Recognition of a Thermodesulfobacteriales nucleotidyltransferase domain by a minibinder

A tryptophan on a helix is the landmark of this site on the nucleotidyltransferase domain-containing protein from Thermodesulfobacteriales. The surrounding surface offers a second tryptophan in a loop, a pair of aspartates, accessible strand backbone and a patch of nonpolar side chains.

Target sequence: MFGGSFLQRERVLEELRRLARELLARDRRVLRVILFGSLARGEATVRSDADVLLVVKEEGKEIWGKAWRDWILHFSEALLPVDVIPVRKERAEKIPLFRRALKEGVILAERVPDL

The starting design is a helical minibinder of 90 residues: EEEEETEEEKKKRKKEKLRYYFLRRFFKFLELFAEYPEYIYDILGLDPKNKDDKEKVKKLKSIAEKFKDSTDPKNQKKIAKEFEEVLESQ

The predicted pose of the binder on its target:
């Protein structure tokens, strides 16, 4: 019997990648799903949350609110809580946190550009 | 002895769990982006120049702070319901 936390980074990443790919498949607004924060840096504990940047297409105002809730709840089945933070592709460079996530984060899933 | 949870009870428990899950994520979001109010408005689909939208954001922030400060489960349940009602009123 193994004591303490059994939560492995590799298992969490595999789960998050699966959820990210599923999200891309069901929601064409989503372009990239990026893990950042302590889990991406290998500094997470068993009580850490996962921080996920969701890079999305620019669309009209009516995609926000409900879409964001749905994106957050998509990850609610994960082994740990997931903070889903969406950003329109064209604004991702304007906030330092997002620039850092784009530079240093772990890409969980990414849409192939349209031809 | 029977310890069966009905489908209705399972559905209610899951909805309540997801309500708290979302509210906790929303509160962390507000803390993380306190210095970027235009982004908060953007993600909510609200206009920072609209008076009713400003009031809605103020209300959501106030409710989230009440939830953070509450330790009573019954009070937390009431606050979470209030939050959903305000959020969905648009």

Every structure and binding outcome described here is predicted by computation, and none has been measured.

In the starting model, binder helix 1 lies against the target helix bearing W68, the landmark tryptophan, along with R69, I72 and L73. It also reaches the target's acidic pair, D49 and D83, and its nonpolar patch of I85, I95, L97 and F98. Binder helix 2 meets target W64 and P86, while helix 4 forms a salt bridge to target R69. Each mutant is made from the running best and compared with it.

Mutant 1. K28N/D53H is predicted to bind more tightly than the starting design. On binder helix 1, K28 forms salt bridges with target D49 and D83. N28 replaces these with hydrogen bonds and still rests against D83. A short amide may serve these carboxylates with less loss of freedom than a flexible lysine. Binder position 53, on helix 3, has no stable contact before or after, so N28 is the likelier cause, although the pair cannot be separated. Both mutations are carried forward.

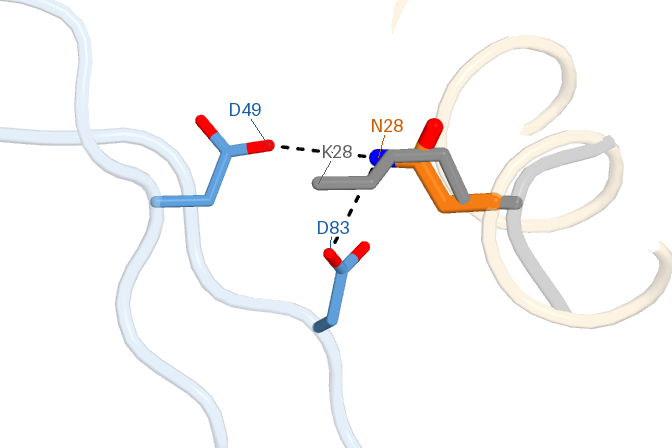
Binder K28N beside target D49 and D83, with the old side chain in gray, the new one in orange and target residues in blue. Only one of the repeated predictions is pictured each time, with dashes for its possible hydrogen bonds; the description keeps to bonds found in a majority of the models.

Mutant 2. The thing to know about L18V/F33L is that it greatly weakens the modelled interaction. Both positions lie on binder helix 1. V18 retains the contact with target L73, but L33 loses the phenylalanine's packing against target I85, L97 and F98. Binder F29 picks up target I85, while binder Y21 leaves target P81. Leucine probably lacks the reach and flat surface that suit the nonpolar patch.

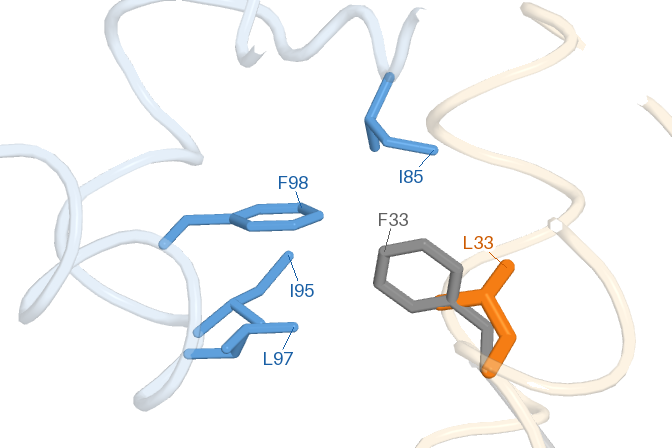
Binder F33L with target I85, I95, L97 and F98.

Mutant 3. Judged against the running best, Y21V/F22I confers greatly diminished predicted binding. Binder Y21, on helix 1, lies against target I72, S76 and P81 and hydrogen bonds to the backbone of V82. Valine, short and without a hydroxyl, keeps only I72. Next door, binder I22 retains target W68 and R69 but gives up I72. Binder F26 and N28 lose contacts too, suggesting that the disturbance spreads along the helix.

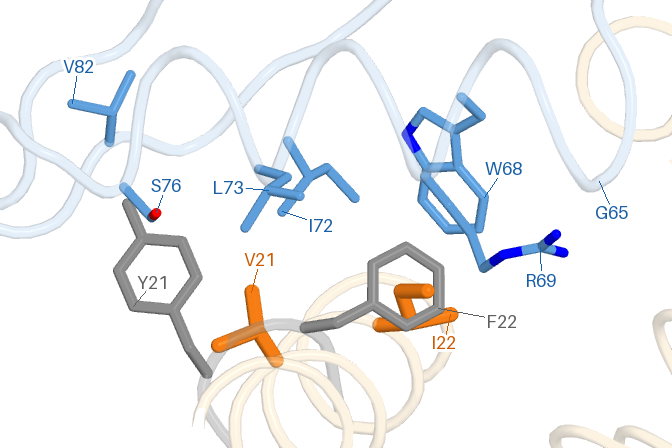
Binder Y21V/F22I with target W68, R69, I72, S76 and V82.

Mutant 4. L44F/E88G is likely a setback for predicted binding. On binder helix 2, L44 only grazes target W64 and G65, whereas F44 packs against W64. On helix 4, glycine removes the salt bridge from binder E88 to target R69. The lost charge pair, perhaps with glycine's poor helix propensity, may outweigh the new aromatic contact, though F44 could itself be unfavorable.

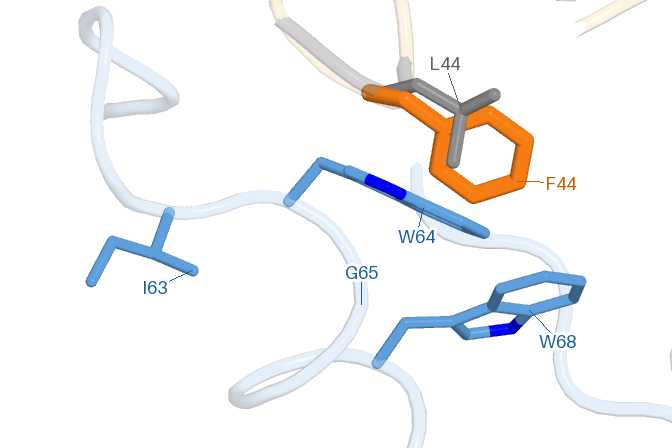
Binder L44F with target I63, W64, G65 and W68.

Mutant 5. F29D/I43Y seems to hurt computed binding severely. In the running best, F29 on binder helix 1 rests on target W68, and I43 on helix 2 rests on target W64 and P86. The mutant cannot be placed reliably on the target, so its contacts are unknown. Putting a carboxylate against a tryptophan ring is a plausible cost, but the tyrosine may contribute as well.

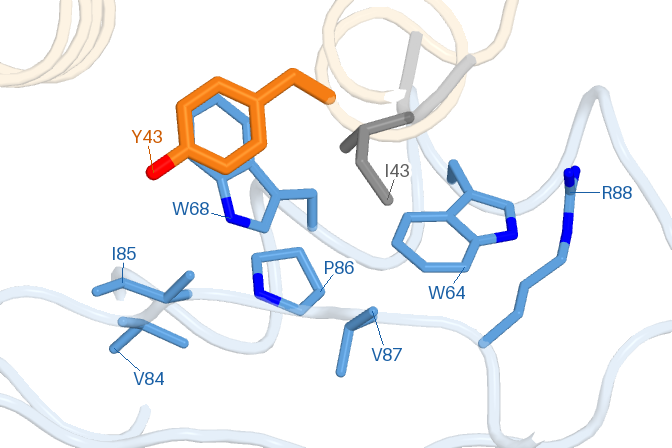
Binder I43Y with target W64, W68 and V84 through R88.

Mutant 6. Once Y39N/E84W is introduced, the design is expected to become a much weaker binder. Y39, on binder helix 2, hydrogen bonds to the backbone of target P86 while its ring meets I95 and F98. N39 merely brushes target I95. Asparagine can donate a hydrogen bond, but it appears too short to deliver one here. On helix 4, binder W84 turns a marginal contact with target R69 into packing, without rescuing the pair.

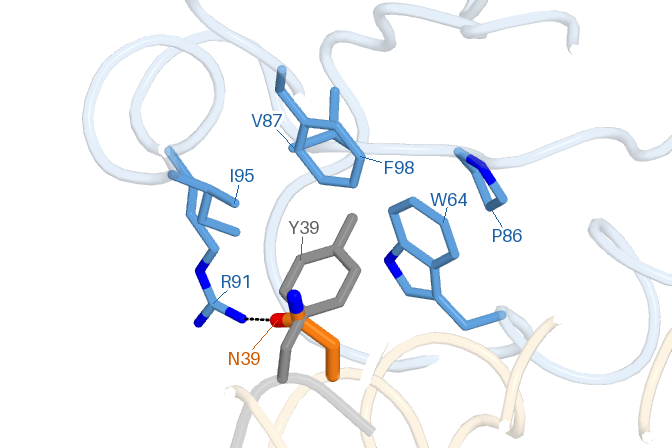
Binder Y39N with target P86, V87, I95 and F98.

Mutant 7. F22H/F33H is predicted to bind far more loosely than the running best. Binder H22 keeps target I72 but loses W68 and R69, and binder H33 has no lasting hold on the nonpolar patch. The binder shifts: its F83 and L87 meet target W64, while its Y21 leaves target S76, P81 and V82. Aromaticity alone seems insufficient, perhaps because imidazole is smaller and more polar than a phenyl ring.

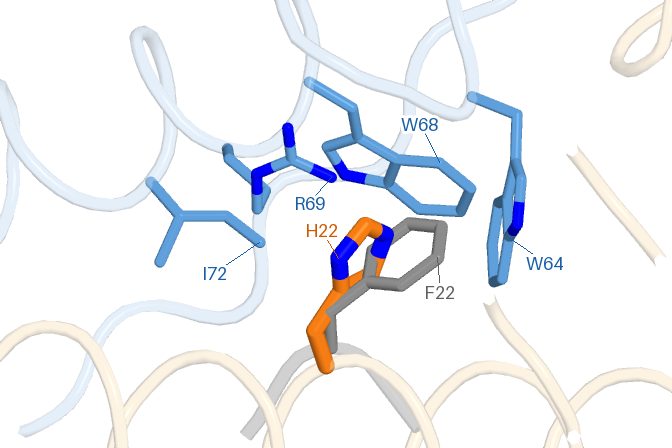
Binder F22H with target W64, W68, R69 and I72, the old binder superimposed on the new pose.

Mutant 8. The main point about Y36V/Y39G is that it sharply weakens the predicted interaction. Binder Y36, in the loop after helix 1, covers target I95 and P96, beside the ring contacts and backbone hydrogen bond of binder Y39. Neither replacement keeps a stable contact. Uncovering this end of the site probably explains the loss, and glycine may also loosen helix 2.

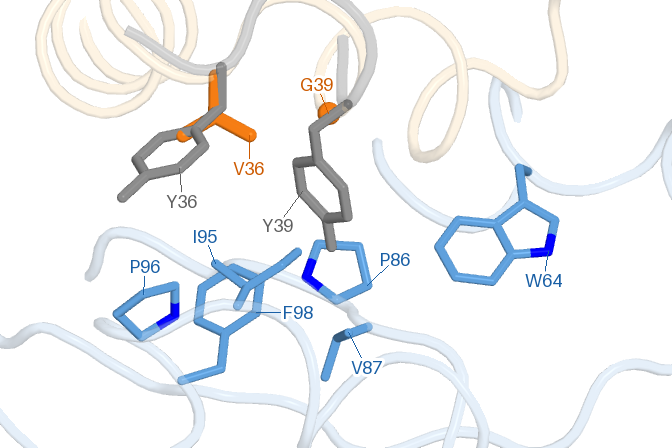
Binder Y36V/Y39G with target P86, I95, P96 and F98.

Mutant 9. Against the running best, Y21M/E84I confers much poorer modelled binding. Binder E84 scarcely reaches target R69, whereas binder Y21 combines packing with a hydrogen bond to the backbone of target V82. No dependable arrangement emerges for the mutant, so new contacts cannot explain the result. Loss of the tyrosine is the likelier cause, since methionine supplies neither its ring nor its hydroxyl.

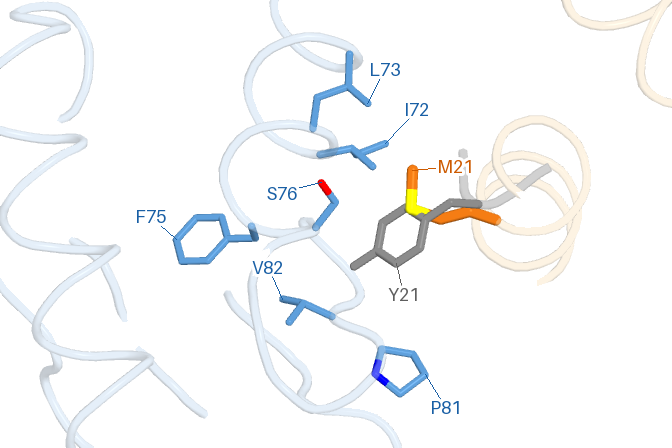
Binder Y21M with target I72, S76, P81 and V82.

Mutant 10. Y21A/L87I is likely a major setback for computed affinity. Binder A21, like valine earlier, touches only target I72, and I87 on binder helix 4 loses a faint contact with target R69. The binder moves, separating its R25 and N28 from target D49 and its F26 from target W68. This suggests that Y21 helps hold the whole of helix 1 in register.

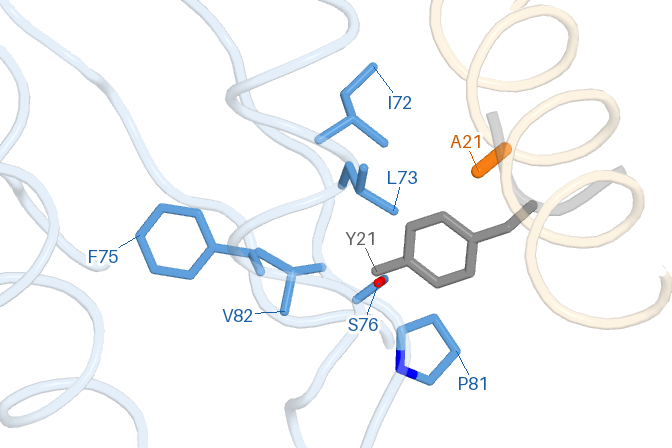
Binder Y21A with target I72, S76, P81 and V82.

Mutant 11. Y21K/I43M appears to damage predicted binding badly. The mutations replace the binder ring that meets target I72, S76 and P81 and the branched side chain that meets target W64 and P86. The resulting complex is too uncertain to read contacts from. Lysine brings charge to a largely nonpolar surface, and the loss fits the other replacements of binder Y21, leaving the effect of M43 unresolved.

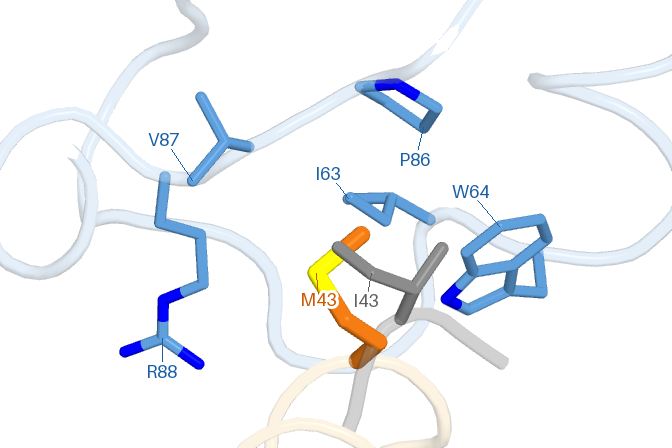
Binder I43M with target I63, W64, P86, V87 and R88.

Mutant 12. With I43F/L87A in place, the design becomes a tighter binder in the prediction. Binder F43 keeps target W64 and P86 and adds I63 and W68, apparently filling a nonpolar recess more fully than isoleucine. Binder A87 packs against target W64, where leucine had only skimmed R69. Nearby, binder F26 gains target W64 and binder R25 gains W68, while binder F22 and F29 leave W68, the latter for target I85. Binder D42 loses its salt bridge to target R88. Either mutation may contribute to this repacking, and both are carried forward.

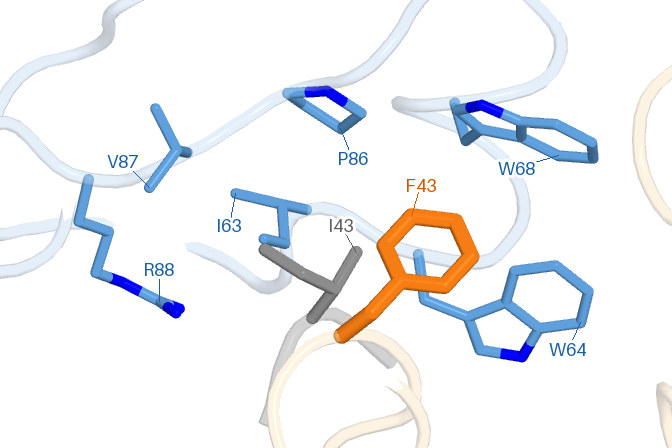
Binder I43F with target I63, W64, W68 and P86.

Mutant 13. F22M/F29M is expected to bind more loosely than the new running best. Binder M22 keeps target R69 and I72, binder M29 keeps target I85, and both add W68. However, binder Y21 loses target P81 and its hydrogen bond to the V82 backbone. Extra local packing by flexible side chains may be a poor exchange for a well-seated tyrosine.

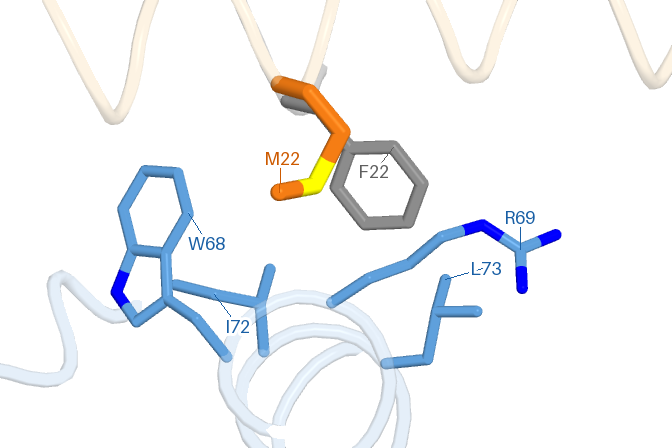
Binder F22M with target W68, R69, I72 and L73.

Mutant 14. The thing to know about F22M/F26V is that it leaves the predicted strength of the interaction about the same. Binder M22 adds target L73 to R69 and I72, while V26, a turn along helix 1, keeps target W68 but loses W64. Binder F29 gains target W68, V84 and P86, as binder L32 and F33 surrender part of the nonpolar patch. Gains and losses seem to balance. The shared F22M hints that F29M is the liability in the previous mutant, unless V26 compensates here. The running best is unchanged.

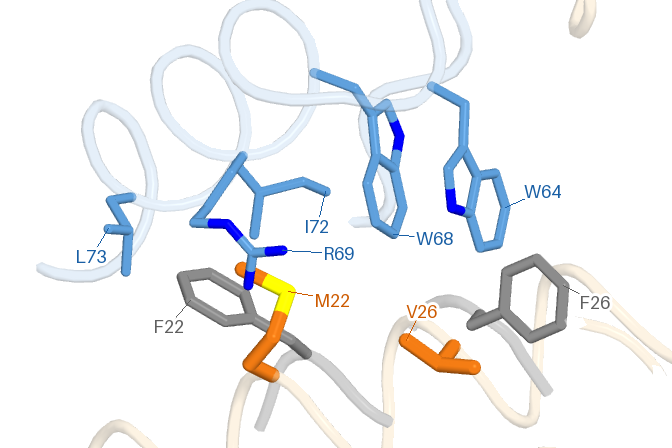
Binder F22M/F26V with target W64, W68, R69, I72 and L73.

Mutant 15. Compared with the running best, F26D/Y36W confers greatly reduced computed binding. Beforehand, binder F26 lies against target W64 and W68, and binder Y36 against target I95. Afterward, no trustworthy placement is found. Position 26 accepts valine in the preceding mutant, so aspartate's charge is a likelier problem than its size. The bulkier W36 may also interfere.

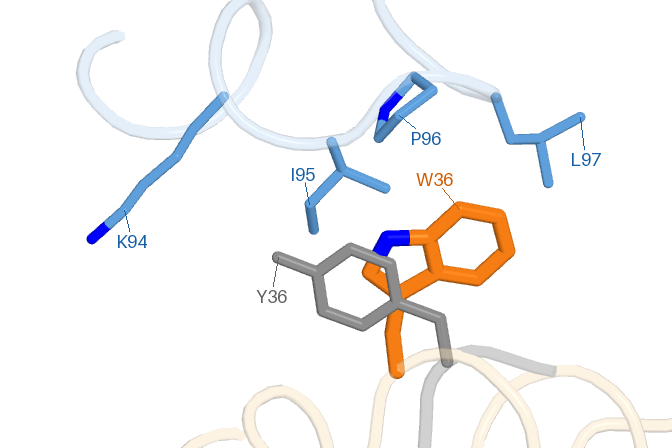
Binder Y36W with target K94, I95, P96 and L97.

Mutant 16. R25I/F33W is likely a large setback for modelled binding. R25, on binder helix 1, forms salt bridges with target D49 and D83 while packing against W68 and I72. Isoleucine preserves only the nonpolar part of that role, and binder N28 also loses target D49, although binder R24 steps in to pair with it. Binder W33 makes no stable contact with the nonpolar patch. Since smaller and larger replacements both lose that patch, position 33 appears to depend on shape.

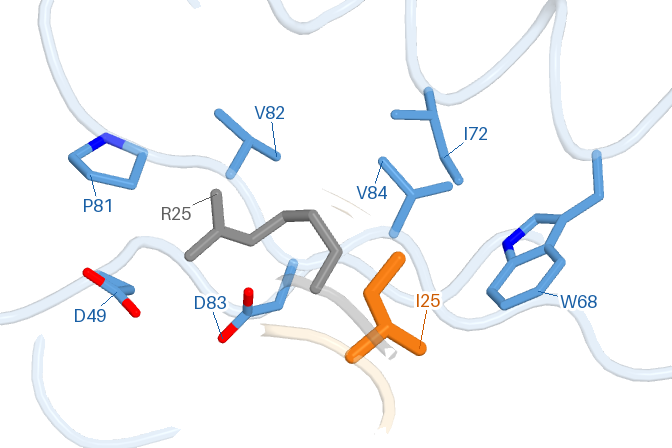
Binder R25I with target D49, W68, I72 and D83.

Mutant 17. F22Y/F43Y seems to hurt predicted binding greatly. Binder Y22 retains target R69 and I72. Binder Y43 keeps target P86 and gains a hydrogen bond to its backbone, but loses I63, W64 and W68. The binder shifts, and its N28 parts from target D49. Satisfying the added hydroxyl may draw the ring out of its recess, so that a new hydrogen bond comes at the price of broad nonpolar packing.

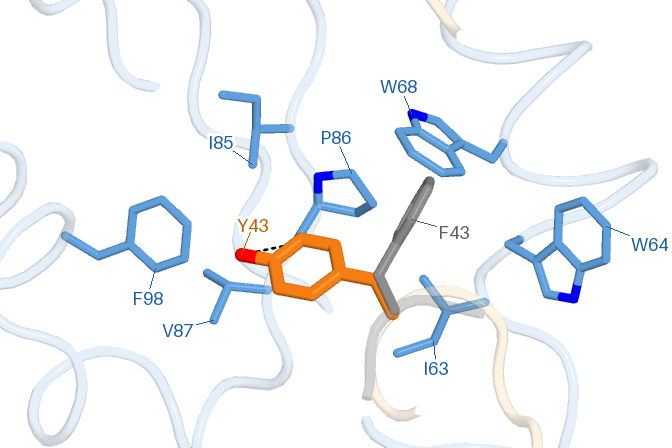
Binder F43Y with target I63, W64, W68 and P86.

The best design overall is mutant 12, which carries K28N/I43F/D53H/L87A relative to the start. It is predicted to bind far better than the starting design, and its interface is modelled with confidence.

Final sequence: EEEEETEEEKKKRKKEKLRYYFLRRFFNFLELFAEYPEYIYDFLGLDPKNKDHKEKVKKLKSIAEKFKDSTDPKNQKKIAKEFEEVAESQ

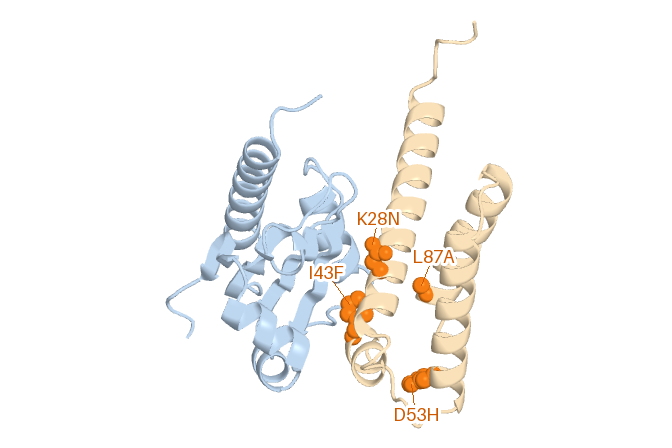
The final complex, with the target in pale blue, the binder in pale orange and side chains that differ from the start as orange spheres.

The predictions favor a broad aromatic face with a few precisely placed polar groups, although every mutant changes two residues and so each positional preference is an inference. Tyrosine suits binder positions 21 and 39, where the ring packs and the hydroxyl can reach the backbone of target V82 and P86, respectively. Phenylalanine suits binder position 33, against target I85, L97 and F98, and position 43, against target I63, W64, W68 and P86, with a small binder A87 alongside W64. Opposite target D49 and D83, the favored pairing is binder R25 with the neutral amide of N28.

Binder positions 22, 26 and 29 favor nonpolar side chains, with some latitude in shape at 22 and 26, while binder Y36 covers target I95. The predictions argue against placing carboxylates beside the target's tryptophans, replacing binder Y21 or Y39, resizing F33, adding a hydroxyl to F43, or giving up the salt bridges of R25 and E88. Added contacts appear most useful when they leave these anchoring residues seated.